Substitutions in a minibinder designed against a virion structural protein

The target was a virion structural protein of bacterial origin, possibly a single domain of it.

Target sequence: MATNFKNIIAKDVGTQRVAVYTTPAATSTTIIGMNIANLTGSMVDCSVEIGDEASNIGFLVKDMPIAPNSSMKPIGKGEKIVLDATNVLYVTSNQTDSLDVILSIVEIV

Starting binder sequence: SSGLEAARLREARRIMRIILRVLLGNYRKRFGVFPSPAELLRYVRSREGSRNMRKNLYSHSPEEVARYLAYFERHPERLVREVVDAAR

This is the structural model for those sequences.
């Protein structure tokens, strides 16, 4: 059993959905922090989803507005979101190349 | 060992299928229609589709990315067809 602390950076997320992180097989992942920055001077709507192998999809936020030049944290202080093996974290925007995502995780292998 | 190699092939297939499903959804959103396998493959190879593919590989190491893309390039038509057929 190994515990790995990692940061994931997804740049220029836009209107085309991105699989920001996919949990490896035989791994349990906990998201300990997530920041989504609106890189534009306009309000941008952000969606964050978690999907599993059975194609079940859950939204952490859907079409959540982020103010111009500001950021949003879809996971509250002290909250932890678990990603089971093979789960996927997706991010989508309503504007091209509008979001940067920083994800802080712990993987237990 | 052959067991480790088989596990790596299964992982590569799983990851590439996830990414191709995302690109299929992106295609539908972008063009308003469900793609044929040939249409999806052309999108994957286009400038826009290639950029989207790279965005979907952010969480993987360069070694993993190389392995996954090599897996895809062995039989790209078959893998794309599998993804399109499963999404119908």
């Amino acid at each position: 059993m190994a515990t790995n602390f990692k940061n994931i950076i997804a740049k220029d997320v836009g209107t085309q959905r991105v699989a920001v992180y996919t949990t490896p097989a035989a791994t349990s992942t906990t998201i300990i922090g997530m920041n989504i920055a609106n890189l534009t001077g306009s309000m941008v709507d952000c969606s964050v989803e978690i999907g599993d192998e059975a194609s079940n999809i859950g939204f952490l936020v859907k079409d959540m507005p982020i103010a111009p030049n500001s950021s949003m944290k879809p996971i509250g202080k002290g909250e932890k979101i678990v990603l089971d093996a093979t789960n996927v974290l997706y991010v989508t925007s309503n504007q091209t190349d509008s979001l940067d995502v920083i994800l802080s995780i712990v993987e237990i292998v | 060992s052959s067991g480790l190699e088989a596990a790596r092939l299964r992982e590569a297939r799983r990851i590439m299928r996830i990414i191709l499903r995302v690109l299929l959804g992106n295609y539908r959103k972008r063009f308003g229609v469900f793609p044929s396998p040939a249409e999806l493959l052309r999108y994957v190879r286009s400038r826009e589709g290639s950029r989207n593919m790279r965005k979907n590989l952010y969480s993987h190491s360069p070694e993993e990315v190389a392995r996954y893309l090599a897996y895809f390039e062995r039989h790209p038509e078959r893998l794309v067809r599998e993804v399109v057929d499963a999404a119908r």

All structures and binding outcomes described here were computed predictions, and none was measured.

The first trial made the substitution Y58H in the starting design, which served as the initial reference. Y58, in a binder loop, rested against target A10. The predicted outcome was a loss of affinity, and the reference was kept. The variant could not be placed on the target with confidence, so no contacts could be assigned to H58. Histidine is smaller and more polar than tyrosine and may have covered the alanine less well.

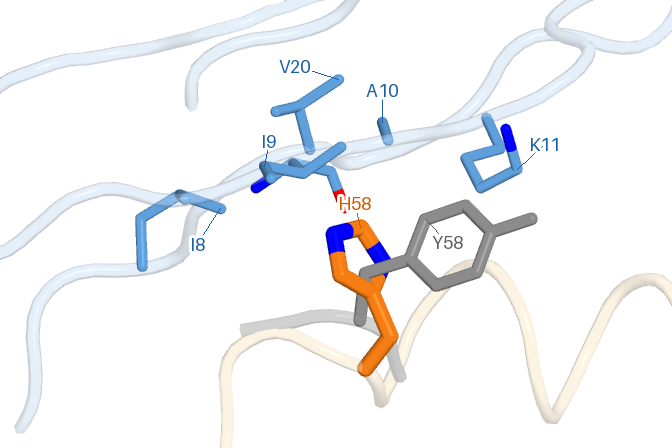
Close-up of Y58H near target I8, I9, A10, K11 and V20, with the old side chain in gray, the new one in orange and target residues in blue. These views use one predicted model apiece and draw its polar contacts as dashes; only those that persist from model to model count as bonds in the text.

Trial 2 introduced K55G in binder helix 3. K55 lay against target D12 and V18, hydrogen-bonded to the D12 backbone and formed a salt bridge with target D97. With K55G, the modelled association seemed to deteriorate sharply, and the substitution was dropped. No reliable bound arrangement emerged. Glycine removes both the charged amine and the aliphatic stem of lysine, and it also destabilizes helices, so any of these effects could have contributed.

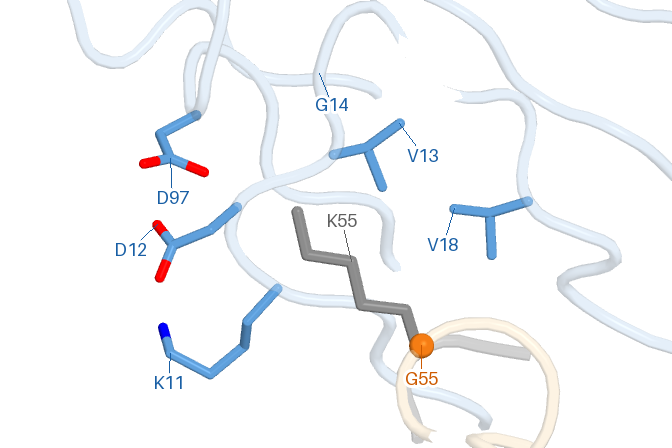
Close-up of K55G with target K11, D12, V13, G14, V18 and D97.

Trial 3 tested N56T, also in helix 3. N56 touched V18 and A19 on a target strand and hydrogen-bonded to the A19 backbone. Predicted binding after N56T was much weaker, and the reference stood. The position of the binder on the target became uncertain. An asparagine amide is well suited to pairing with exposed strand backbone, which the shorter, β-branched threonine probably could not reach in the same way.

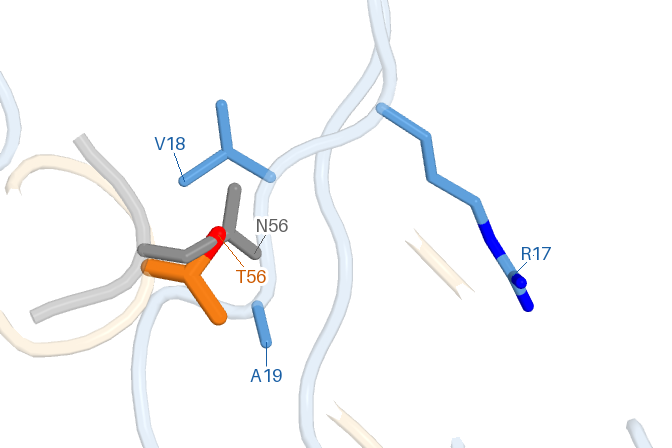
Close-up of N56T with target R17, V18 and A19.

Trial 4 made N26E in binder helix 1, where N26 sat against Q16 in a target loop and hydrogen-bonded to the backbone of target R17. The change seemed to hurt predicted binding badly and was not retained. The complex was too uncertain for new contacts to be read. Glutamate might look attractive beside an arginine, but the original bond was to backbone, and a longer, charged side chain unable to donate a hydrogen bond may have been a poor substitute.

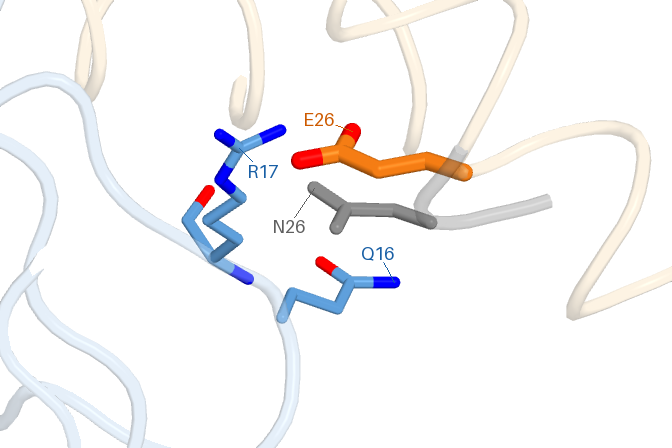
Close-up of N26E with target Q16 and R17.

Trial 5 examined M53L in helix 3, at a residue with no persistent target contact. Were the binder to take on M53L, the predictions indicated, the result would be an improvement in binding, and this variant became the reference. L53 also made no lasting contact, so the interface did not explain the gain. Leucine favors helices and is less flexible than methionine, and it may have steadied the helix that carried binder R51, K55 and N56.

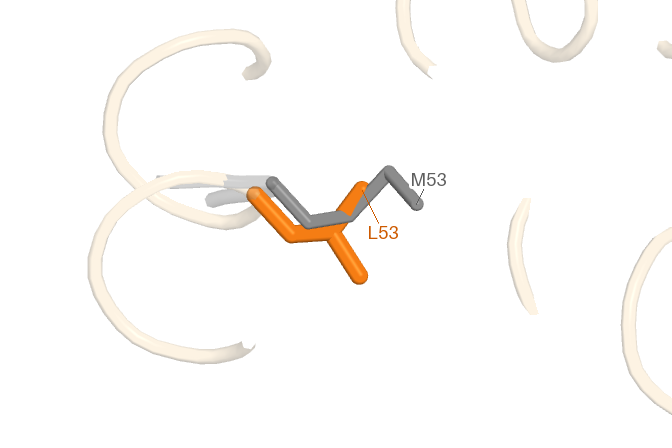
Close-up of M53L, with no target residue near enough to be drawn.

Trial 6 returned to the binder loop with Y58N. In the reference, now carrying M53L, Y58 lay across both A10 and K11 of the target. Grafting Y58N onto this design loosened its predicted grip, and tyrosine was kept. N58 still touched A10 but no longer K11. Together with the histidine result, this suggested that a smaller polar side chain could not replace the broad surface of the tyrosine ring.

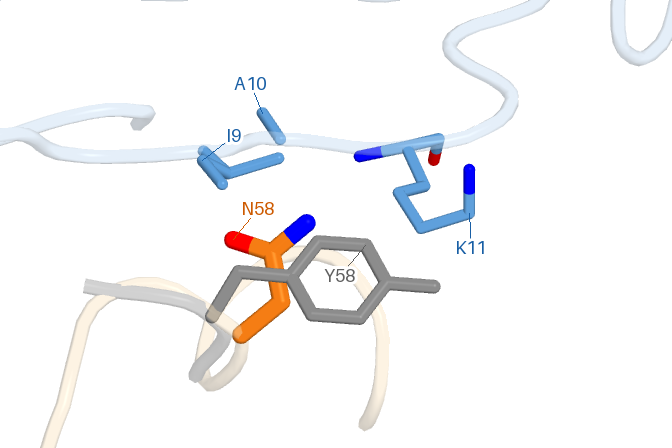
Close-up of Y58N with target I9, A10 and K11.

Trial 7 introduced R21V in helix 1, where binder R21 had no consistent contact with the target. The predicted outcome was a loss of affinity, and the reference was unchanged. V21 had no such contact either, leaving the cause unclear. One possibility was that valine, a poorer helix former than arginine, disturbed the helix beside the interface residue V22.

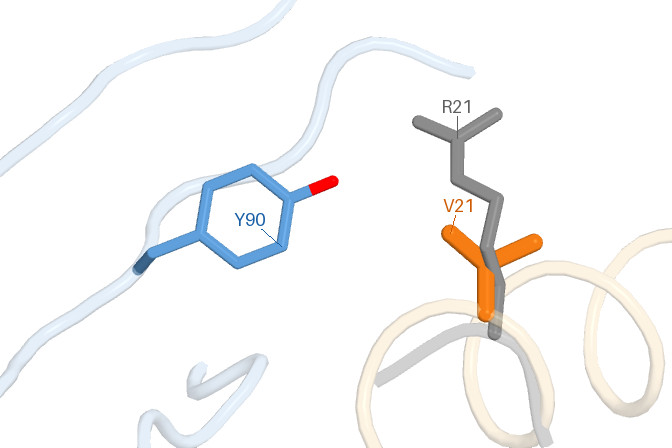
Close-up of R21V with target Y90.

Trial 8 tested R51H in helix 3. Binder R51 formed a salt bridge with D97 in a target loop. With R51H, the computed association seemed to deteriorate greatly, and the variant was set aside. H51 made no sustained target contact, and binder S59 also lost its packing against target I8. Histidine is shorter than arginine and mostly uncharged at neutral pH, so the loss probably reflected a need for both reach and positive charge opposite D97.

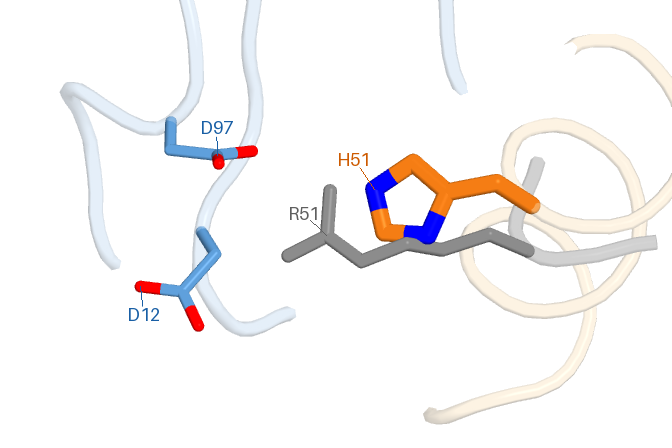
Close-up of R51H with target D12 and D97.

Trial 9 made Y68H in binder helix 4, at a position that did not regularly touch the target. Binding after Y68H was predicted to be stronger, and the design carrying both M53L and Y68H became the reference. H68 likewise stayed off the target. The contacts gave no explanation, although an indirect effect on the binder's own fold was possible.

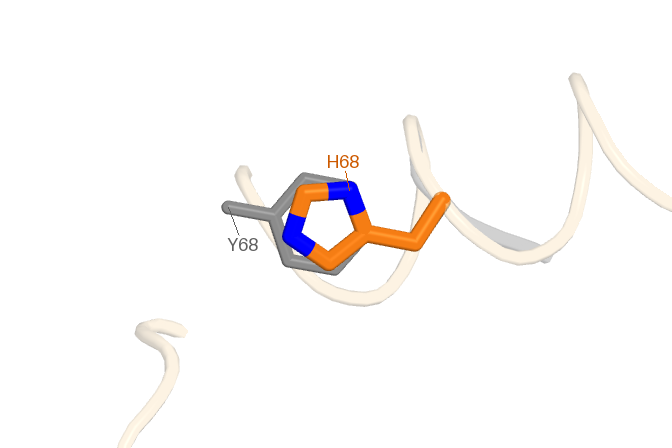
Close-up of Y68H, with no target residue within drawing range.

Trial 10 examined V22I in helix 1. Binder V22 nestled against target R17 and Y90. The V22I change seemed to hurt modelled binding and was not carried forward. I22 kept the contact with Y90 but not with R17, while binder N26 stopped packing against target R17 and binder E48 against target Q16. The extra methylene group may have been too much for a snug site, shifting the binder away from that target loop.

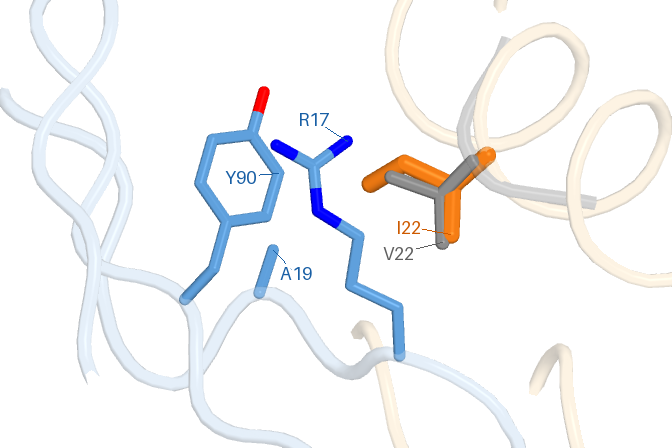
Close-up of V22I with target R17, A19 and Y90.

Trial 11 introduced F34M in a binder loop, where F34 had no stable target contact. Were the binder to take on F34M, the expected result would be essentially no change in binding, so the reference was retained. M34 did not engage the target either. Binder V22 lost its contact with target R17, evidently at little overall cost. The position appeared to tolerate this exchange of one large hydrophobic residue for another.

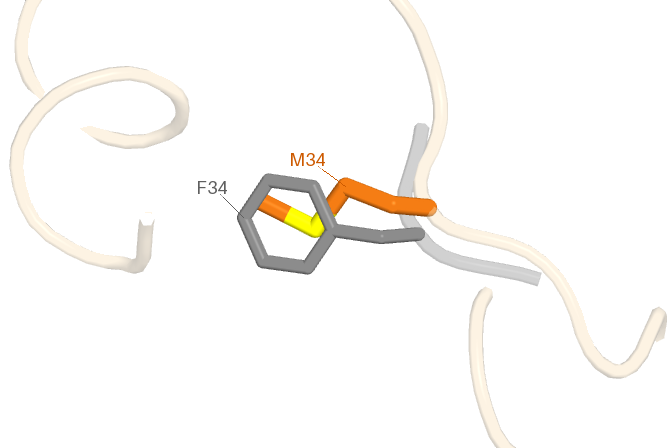
Close-up of F34M, with no target residue close enough to appear.

Trial 12 tested Y58R. In the current reference, binder Y58 covered target A10 and K11 and also hydrogen-bonded to the K11 backbone. Grafting Y58R onto the reference greatly loosened its predicted grip, and the substitution was discarded. R58 only grazed target I9, A10 and K11. Arginine has length but lacks the rigid aromatic face, and its charge may have been unwelcome near K11. The results for histidine, asparagine and arginine were all consistent with a preference for a large, uncharged ring here.

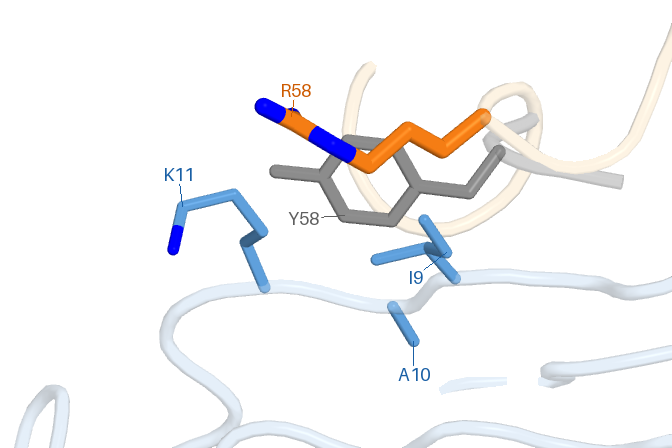
Close-up of Y58R with target I9, A10 and K11.

Trial 13 made R14L in helix 1, where binder R14 hydrogen-bonded to the backbone of target T23. The predicted outcome was a large loss of affinity, and arginine was kept. L14 settled against target T86, but its side chain could form no hydrogen bond. The nonpolar contact apparently did not compensate for the loss of a long donor able to reach the target backbone.

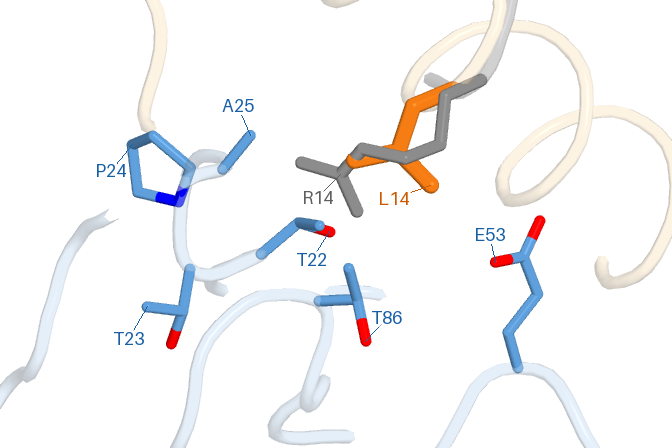
Close-up of R14L with target T22, T23, P24, A25, E53 and T86.

Trial 14 examined the neighboring substitution I15L. Binder I15 rested on T22 in a target strand. With I15L, the predicted association seemed to deteriorate markedly, and the reference stood. L15 still touched T22, while binder V22 lost its contact with target R17. That contact had also disappeared with F34M without evident penalty, so it hardly explained a loss of this size. Leucine and isoleucine differ only in branching, which suggested that exact shape mattered at this position.

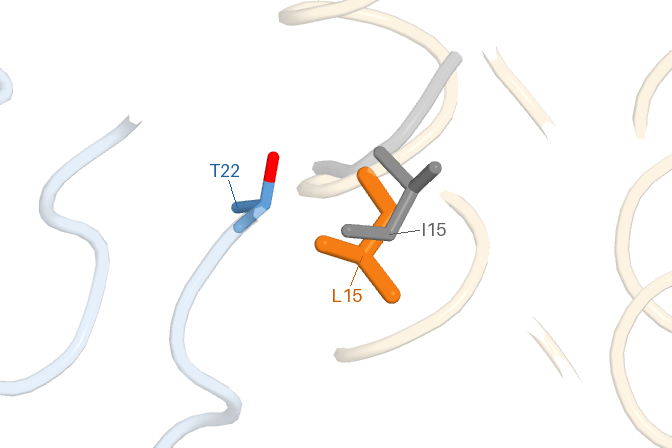
Close-up of I15L with target T22.

Trial 15 introduced Y43W in binder helix 2. Y43 hydrogen-bonded to target Q16. Modelled binding after Y43W was stronger, and the variant became the reference, keeping M53L and Y68H. W43 packed against Q16 in place of the hydrogen bond. The broader indole ring may have covered the glutamine more effectively, while binder E48 still supplied Q16 with a hydrogen-bonding partner.

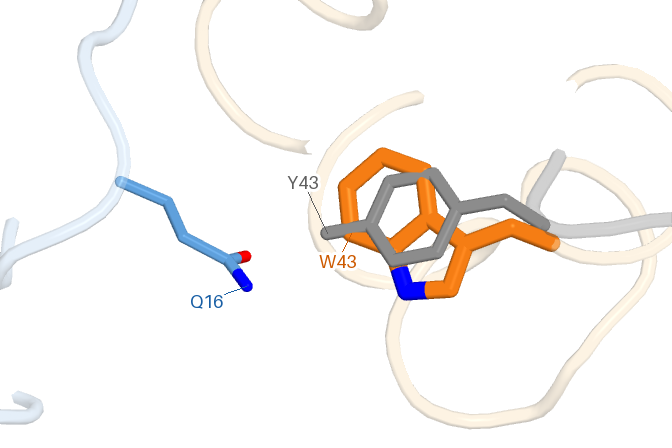
Close-up of Y43W with target Q16.

Trial 16 tested E11R in helix 1. Binder E11 only brushed P24 and A25 in a target loop. The E11R change seemed to hurt predicted binding severely and was not adopted. R11 made no lasting target contact, and binder R14 lost its hydrogen bond to the backbone of target T23. E11 lay about one helical turn from R14 and may have helped to orient it, whereas another positive charge there could have pushed it aside.

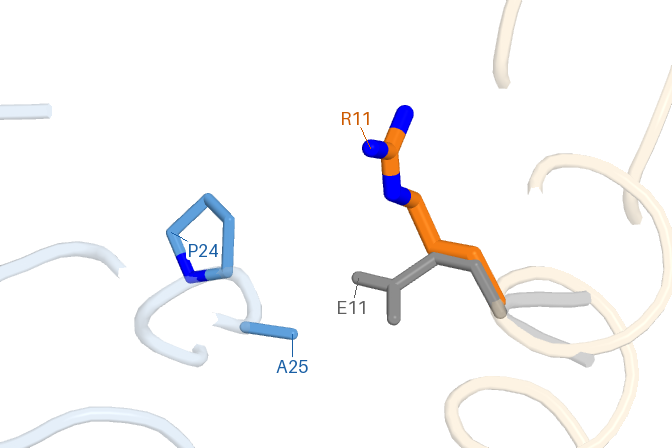
Close-up of E11R with target P24 and A25.

The best design overall was the reference from trial 15, carrying Y43W, M53L and Y68H. It was predicted to bind far better than the starting design, and its interface was modelled with confidence.

Final binder sequence: SSGLEAARLREARRIMRIILRVLLGNYRKRFGVFPSPAELLRWVRSREGSRNLRKNLYSHSPEEVARHLAYFERHPERLVREVVDAAR

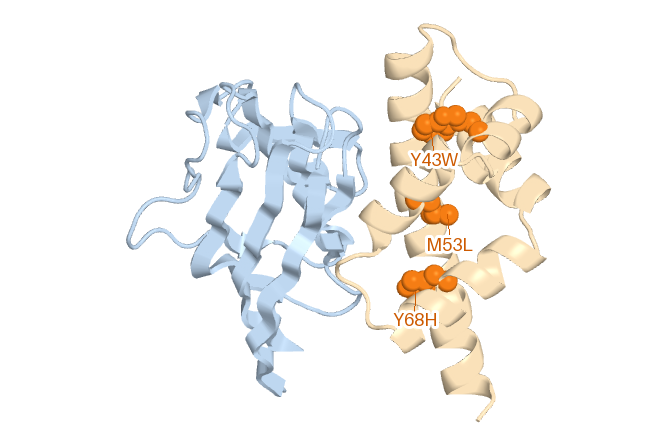
The whole final complex, with the target in pale blue, the binder in pale orange and the side chains that differ from the starting design as orange spheres.

Overall, the predictions favored a binder that paired polar side chains with the target's exposed backbone: binder R14 with target T23, N26 with R17, K55 with D12, N56 with A19 and Y58 with K11. They also favored long cationic residues, binder R51 and K55, opposite target D97. Packing appeared sensitive to shape, with binder isoleucine preferred at position 15 against target T22, valine at 22 against target R17 and Y90, tyrosine at 58 over target A10 and K11, and tryptophan at 43 against target Q16. Binder I18, K29, E48, N52 and S59 also contacted the target but were not varied. Away from the interface, binder L53 and H68 were favored, as was keeping R21, for reasons the contacts did not reveal. The predictions argued against replacing the residues that bonded to target backbone with those tried here, removing positive charge near target D97, reversing the charge of binder E11, or assuming that a conservative hydrophobic exchange at binder position 15 or 22 would be harmless.